A winged helix-turn-helix domain-containing protein from Sphingomonas posed a mixed chemical problem. Its site combined helices carrying basic and hydrophobic side chains with a loop offering greasy patches and polar backbone, so a binder had to match both kinds of surface.

Target sequence: MTLGDLRIDPVERRVEREGRAIALLPREYALLLHLARSAGRSIAREELLAAVWGLRFDPGTNVVEVHVSRLRAKLDRGFAAPMLVTDKGRGYRLIARADPQP

Starting nanobody, numbered sequentially along the chain: QVQLQESGGGLVQPGGSLTLSCAASGYTPDILATGWFRQAPGKENEGVAAITRYGSKTTYADSVKGRFTISRDNAKDTVYLRMNSLKPEDTAIYYCASIVIYEYYDDDDVYWGQGTQVTVSS

Folding the sequences together gives this model.
Amino acid sequence: MTLGDLRIDPVERRVEREGRAIALLPREYALLLHLARSAGRSIAREELLAAVWGLRFDPGTNVVEVHVSRLRAKLDRGFAAPMLVTDKGRGYRLIARADPQP
Amino acid sequence: QVQLQESGGGLVQPGGSLTLSCAASGYTPDILATGWFRQAPGKENEGVAAITRYGSKTTYADSVKGRFTISRDNAKDTVYLRMNSLKPEDTAIYYCASIVIYEYYDDDDVYWGQGTQVTVSS
């Protein structure tokens, strides 16, 4: 799977951005994969709880926020444009780009 | 690694009460919350109640508010679900689950118990 600068290999569970390997823990990979399959769409926190954690109930913790923060740090730090966007009040979105932004 | 064991299920008449227990063992310091979930025959799994590690926050499904109370005993590493005013629609297998965040592990961060049956029938 390719989304702009991002390449995801589901067979080897390998993630690269601009040809650089991005090492993800299993839950971080599952989070990225779910966002990538819905690239461009804002995914609500409740959907991520259900899809990534199997929890159709809000446990009252920051488990989603912690994992999004970890993923963003690994995915976007050191690159010209962020790919993981927070849509305040709505959820999270992975932006697919064909080229780096000028 | 967290291990969870439910107990306290059984058969009760409508309007009756039961208390479920969820005993945690193994390495528990990273548990953020423990919750109760249930699955009735032919229905999807649904969350019932959750309590944070230090008890500062509790969450309930609308269908059980005012009837169910979640609590914890830190000395016993046990979470309780006190169920009052039970109705036939509360019939289900009840599971406890603990949510952890591991900073350095590859393990799952949701641990489930085996389940305990609650049947509300006259």
């Amino acid at each position: 799977m390719t989304l702009g600068d991002l390449r995801i290999d589901p067979v080897e569970r390998r993630v690269e951005r601009e040809g650089r390997a991005i090492a993800l823990l299993p839950r971080e990979y599952a989070l990225l994969l779910h966002l990538a399959r819905s690239a461009g769409r804002s995914i609500a926190r409740e959907e991520l709880l259900a899809a990534v954690w199997g929890l159709r109930f809000d446990p009252g913790t920051n488990v989603v926020e912690v994992h999004v923060s970890r993923l963003r740090a690994k995915l976007d730090r050191g690159f010209a444009a962020p790919m993981l966007v927070t849509d305040k009040g709505r959820g999270y979105r992975l932006i697919a780009r064909a080229d780096p932004q000028p | 690694q967290v291990q969870l064991q439910e107990s306290g299920g059984g058969l009760v008449q409508p309007g009756g009460s039961l208390t479920l227990s969820c005993a945690a063992s193994g390495y528990t310091p990273d548990i953020l919350a423990t919750g109760w979930f249930r699955q009735a025959p032919g229905k999807e799994n649904e969350g019932v109640a959750a309590i944070t590690r230090y008890g500062s926050k509790t969450t309930y499904a609308d269908s059980v508010k005012g009837r169910f109370t979640i609590s914890r005993d830190n000395a016993k590493d046990t979470v309780y679900l006190r169920m009052n005013s039970l109705k036939p629609e509360d019939t289900a297998i009840y599971y406890c689950a603990s949510i952890v965040i591991y900073e350095y592990y590859d393990d799952d961060d949701v641990y489930w118990g085996q389940g305990t049956q609650v049947t509300v029938s006259s």

All structures and binding outcomes here were computed, not measured. At the start, the nanobody's framework residues F37 and W112 covered target L55, with F37 also reaching F57. In CDR3, binder D108 and D109 formed salt bridges with target R27, and D109 hydrogen-bonded to target W53 and H67.

## Mutant 1: V110W

Binder V110, in CDR3, rested against target W53 and L55. V110W gave a worse predicted binder. No reliable pose emerged, perhaps because the indole was too large for the valine's place. The starting design remained the current lead.

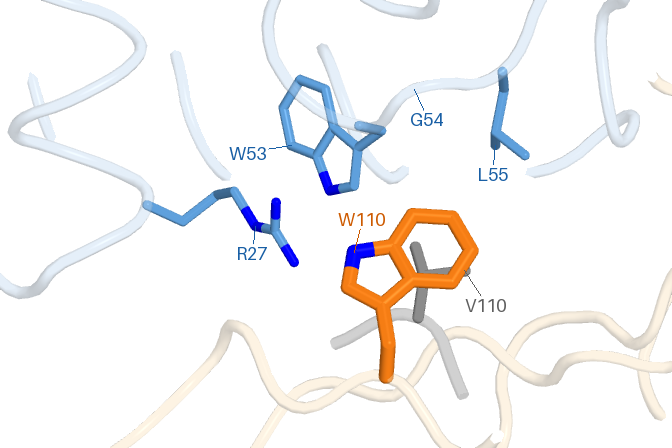
V110W near target W53 and L55, with the old side chain gray, the new one orange and target residues blue. The close-ups each come from a single predicted structure, whose polar contacts are dashed; the description keeps to bonds found in a majority of the models.

## Mutant 2: T59R

Binder T59, in CDR2, lay against target F57. With T59R, predicted binding came out stronger than for the current lead. Arginine kept that contact and added a salt bridge and a backbone hydrogen bond to target D58, which probably explained the gain. The change was carried forward.

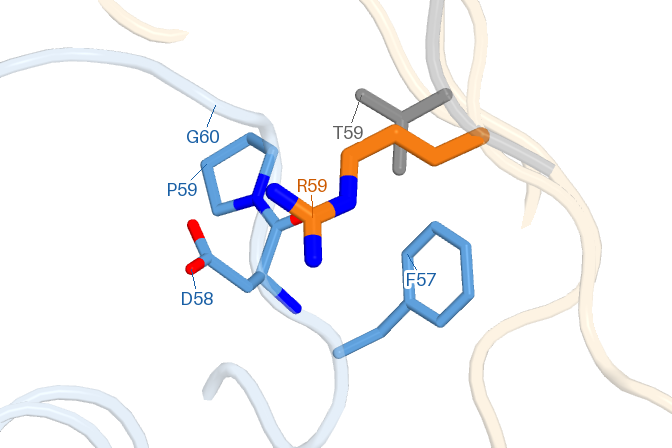
T59R beside target F57 and D58.

## Mutant 3: I101L, D106F, D108E

In CDR3, I101 contacted target V63 and V66, D106 grazed target L25 and P26, and D108 paired with target R27. After I101L, D106F and D108E, the complex was expected to form less readily. The pose was too uncertain to interpret, and no single change could be blamed. None was kept.

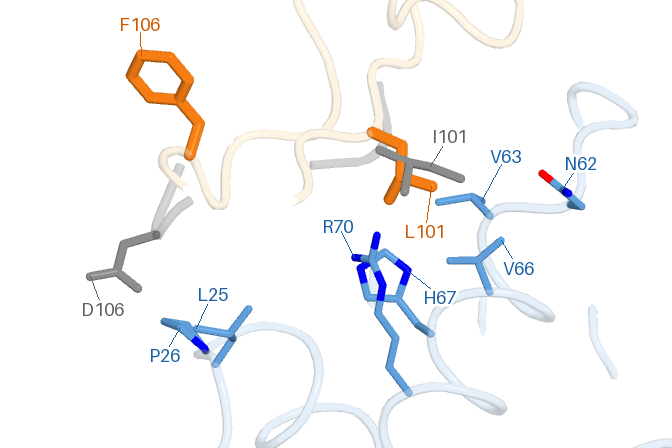
I101L and D106F near target P26, V63 and V66.

## Mutant 4: A50G

Binder A50, in CDR2, pressed on target F57 and P59. Predicted binding under A50G was preserved. Losing the methyl apparently let the loop approach: binder A33 met target P59, binder I51 made a backbone hydrogen bond with it, and binder T52 met target G60. However, binder L32 and I101 lost packing, possibly cancelling the benefit. The current lead stood.

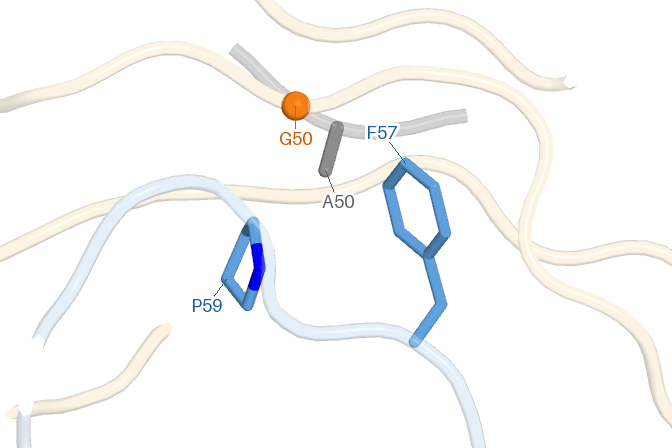
A50G facing target F57 and P59.

## Mutant 5: L32D, T52K, Y102Q

L32 in CDR1 leaned on target T61, T52 in CDR2 skimmed target P59 and G60, and the backbone of Y102 in CDR3 hydrogen-bonded to target R70. The model suggested that L32D, T52K and Y102Q together tightened binding.

D32 hydrogen-bonded to target T61 and the backbone of N62, which leucine's side chain could not do. K52 made only light contact, and Q102 retained the backbone bond. The aspartate was a plausible cause but was never tested alone. This mutant became the current lead.

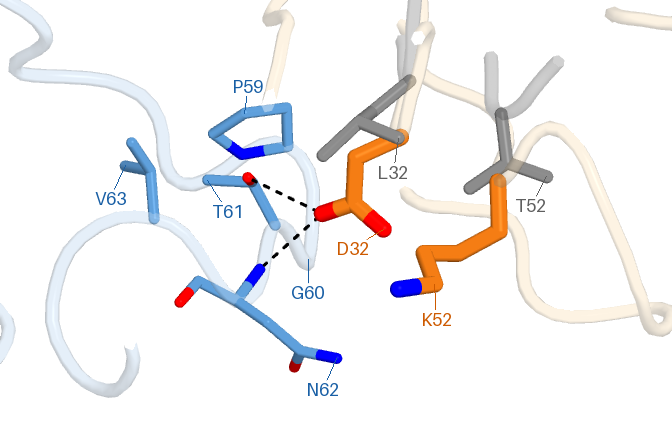
L32D and T52K around target G60, T61 and N62.

## Mutant 6: A50G

In the current lead, binder A50 still touched target P59 but no longer packed against F57. A50G on this background gave a better predicted binder. Binder A33 and I51 again engaged target P59, and binder V110 regained target L55. This time I101 kept its hold on target V63 and V66, which may be why the same change now helped. The glycine was carried forward.

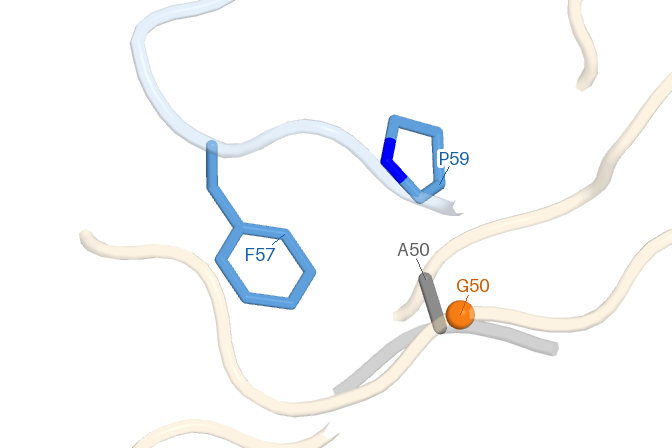
A50G next to target F57 and P59.

## Mutant 7: E103P

Binder E103, in CDR3, only brushed target L25 and R70. With E103P, predicted binding came out about equal to the current lead. Proline stayed loosely near R70, suggesting that the glutamate's charge had contributed little. The change was not adopted.

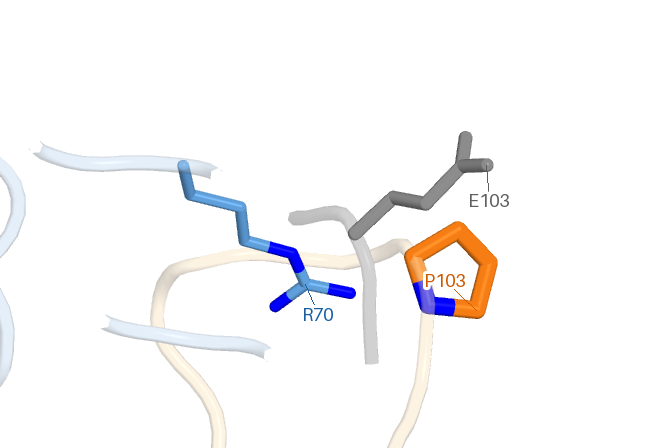
E103P near target R70.

## Mutant 8: G50I

Binder G50 had only glancing contact with target F57 and P59. After G50I, the complex was expected to form far less readily. Isoleucine packed against both, but binder D32 lost its two hydrogen bonds and A33 lost target P59. The added bulk probably displaced the loop, costing more than the new packing returned. Glycine stayed.

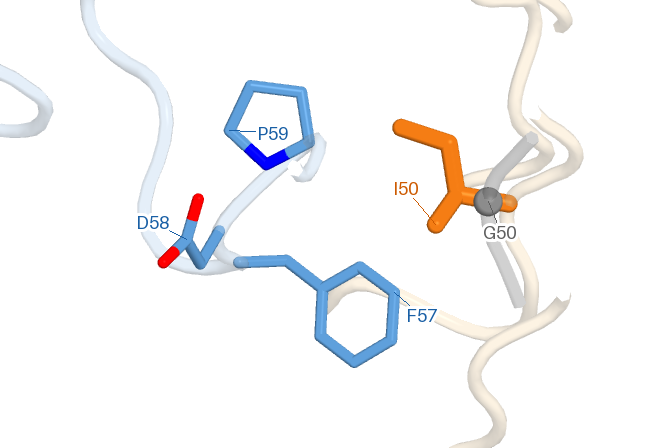
G50I against target F57 and P59.

## Mutant 9: G50D

The same glycine, lightly touching target F57 and P59, was next replaced by an acid. Predicted binding under G50D was severely impaired, and no dependable pose was found. A carboxylate there would likely be both crowded and buried against nonpolar rings. The current lead was unchanged.

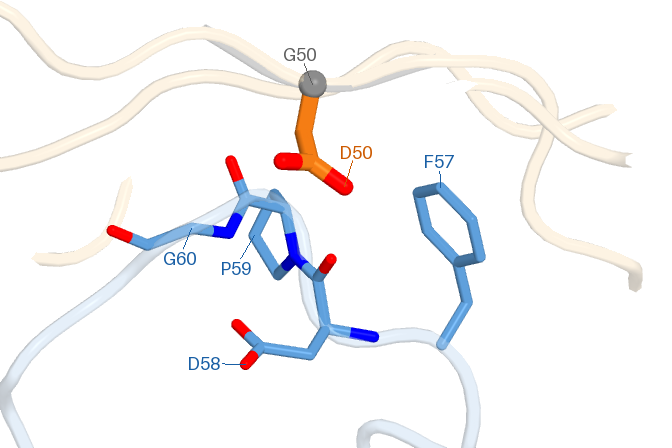
G50D laid onto the earlier design's pose, near target F57, D58 and P59.

## Mutant 10: G50R, I99T, Y105S

Binder G50 bordered target F57 and P59. In CDR3, I99 contacted target L55, P59, T61 and V63, while Y105 grazed target L25. The model suggested that G50R, I99T and Y105S greatly loosened binding.

R50 packed along the loop, but binder I51 lost its backbone bond. T99 gained a hydrogen bond to target T61 while giving up L55 and P59, and S105 remained marginal. Crowding and lost hydrophobic contact were both plausible causes. The set was discarded.

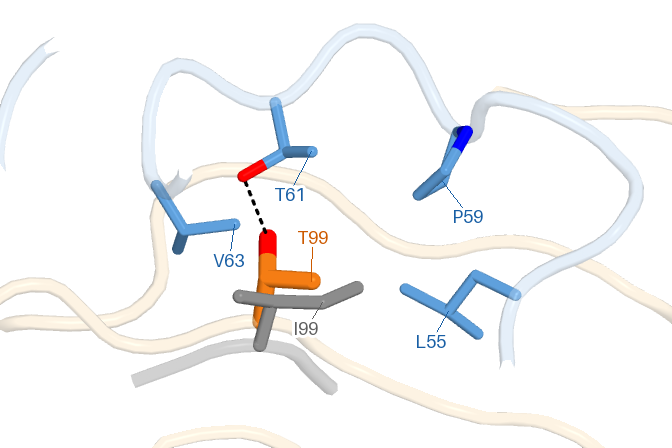
I99T among target L55, P59, T61 and V63.

## Mutant 11: G55S, S56G, Y104D

Binder G55 and S56 in CDR2 and Y104 in CDR3 had no consistent contact with the target. G55S, S56G and Y104D gave no change in predicted binding. Of the three, only D104 reached the target, just brushing L25, so these positions seemed peripheral. The current lead was retained.

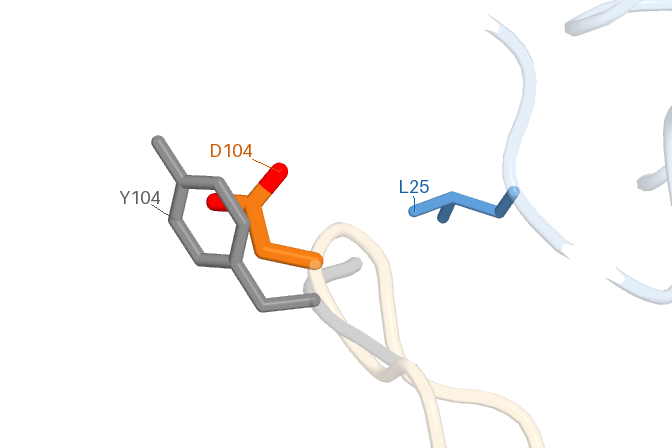
Y104D near target L25.

## Mutant 12: R59T

By now, binder R59 only skimmed the target loop from F57 to G60, without its earlier salt bridge. With the reversion R59T, predicted binding came out about level with the current lead. Threonine hydrogen-bonded to the backbone of target D58. Arginine's early advantage apparently depended on a geometry that later changes had altered. R59 nevertheless stayed.

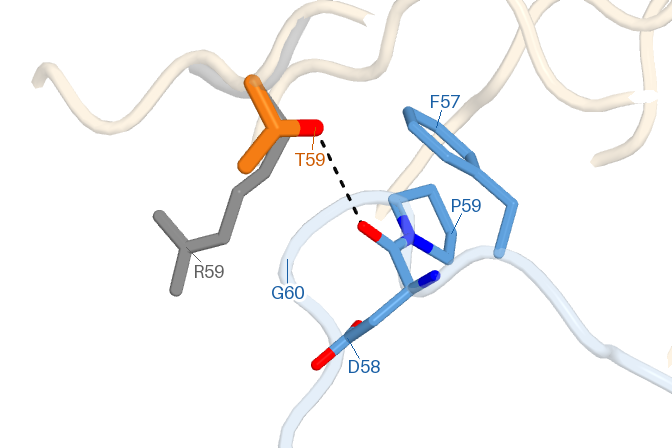
R59T alongside target F57, D58, P59 and G60.

## Mutant 13: I99M, I101P, D109E

Binder I99 spanned target L55, P59, T61 and V63, and I101 covered target V63 and V66. Binder D109 packed against target R27 and W53 while bonding to R27, W53 and H67. After I99M, I101P and D109E, the complex was expected to form much less readily.

E109 kept the polar bonds but lost the packing, M99 lost target V63, and binder V110 lost target W53. P101 kept both partners, though it may have strained CDR3. A looser fit seemed likely, with no individual culprit established. None was carried forward.

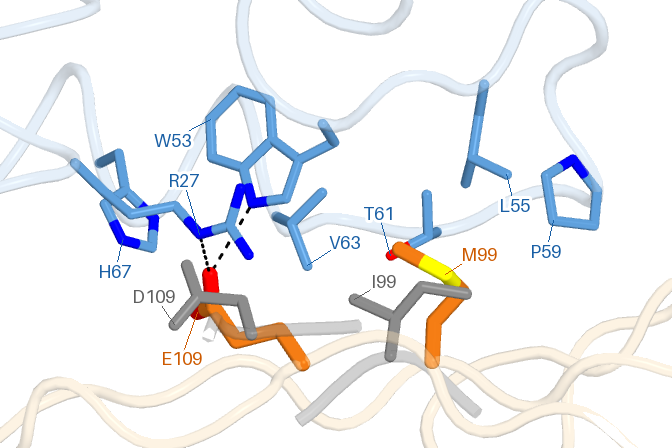
D109E and I99M near target R27, W53, H67 and L55.

## Mutant 14: E103P, Y105G, D106P

Binder E103 grazed target L25 and R70, Y105 grazed L25, and D106 rested on target P26. Predicted binding under E103P, Y105G and D106P was preserved. All three new residues made only faint contact, suggesting that this stretch of CDR3 contributed little through its side chains. The current lead held.

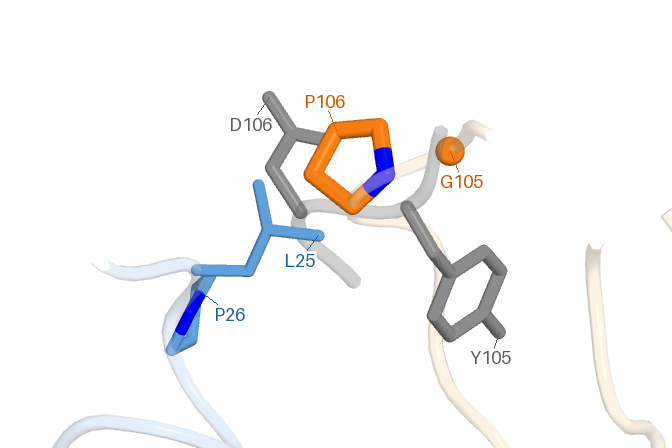
D106P and Y105G near target L25 and P26.

## Mutant 15: T34V, I51W, V110E

T34 in CDR1 lightly touched target P59, the backbone of I51 in CDR2 bonded to it, and binder V110 contacted target W53 and L55. The model suggested that T34V, I51W and V110E sharply loosened binding. No credible pose remained. Placing a charge against the hydrophobic pair was one possible cause, but the changes were not separated. All were dropped.

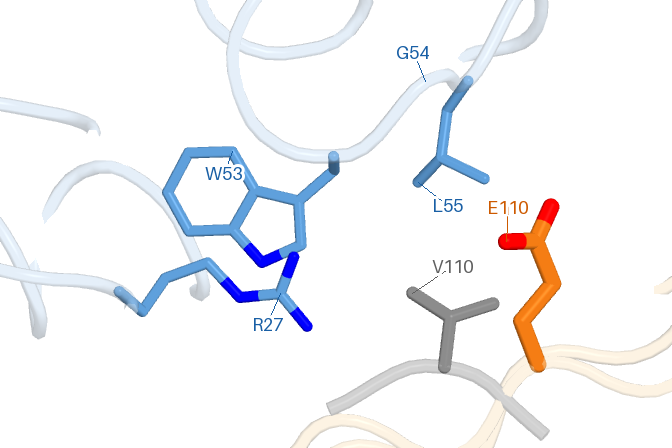
V110E near target W53 and L55.

## Mutant 16: G35F

Binder G35, in CDR1, made slight contact with target P59. G35F gave a far worse predicted binder. The ring packed against target L55, F57 and P59, but binder I51 lost its backbone bond, V110 lost target W53, and W112 lost target L55. It probably wedged the partners apart, and it was not kept.

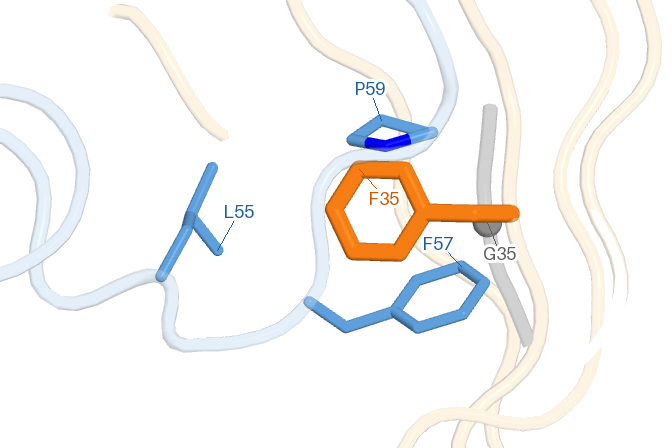
G35F against target L55, F57 and P59.

## What the predictions favored

The best design was mutant 6, carrying L32D, A50G, T52K, T59R and Y102Q. Its interface was modelled with confidence, and its predicted binding was far better than the starting design's.

Final sequence: QVQLQESGGGLVQPGGSLTLSCAASGYTPDIDATGWFRQAPGKENEGVAGIKRYGSKTRYADSVKGRFTISRDNAKDTVYLRMNSLKPEDTAIYYCASIVIQEYYDDDDVYWGQGTQVTVSS

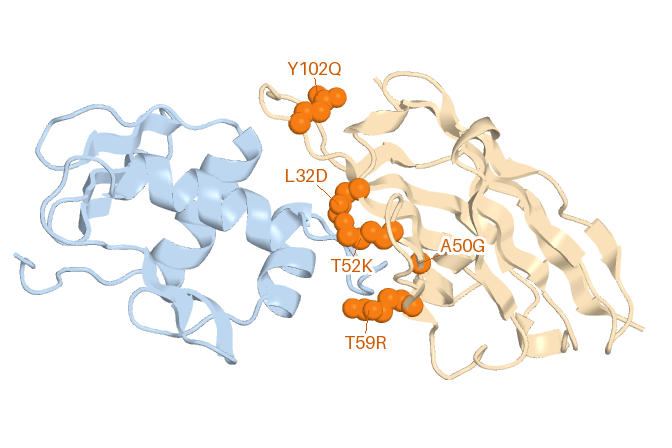
The final complex, with the target pale blue, the binder pale orange and side chains differing from the start as orange spheres.

The predictions favored room for target P59, provided by glycine at binder positions 35 and 50, so that A33 and the I51 backbone could engage it. Binder D32, introduced with two other changes, supplied hydrogen bonds to the neighbouring target T61 and N62.

Hydrophobic binder residues F37, I99, I101, V110 and W112 covered target W53, L55, F57, V63 and V66. Binder D108 and D109 answered target R27, with D109 also bonding to W53 and H67, while target R70 needed only the backbone at binder position 102. Binder positions 55, 56 and 103 to 106 appeared tolerant, and arginine at 59 was ultimately dispensable.

The models disfavored bulk at binder positions 35, 50 and 110 and an acid at 50. Extra packing at 35 or 50 did not pay when it came at the cost of hydrogen bonds to the target loop.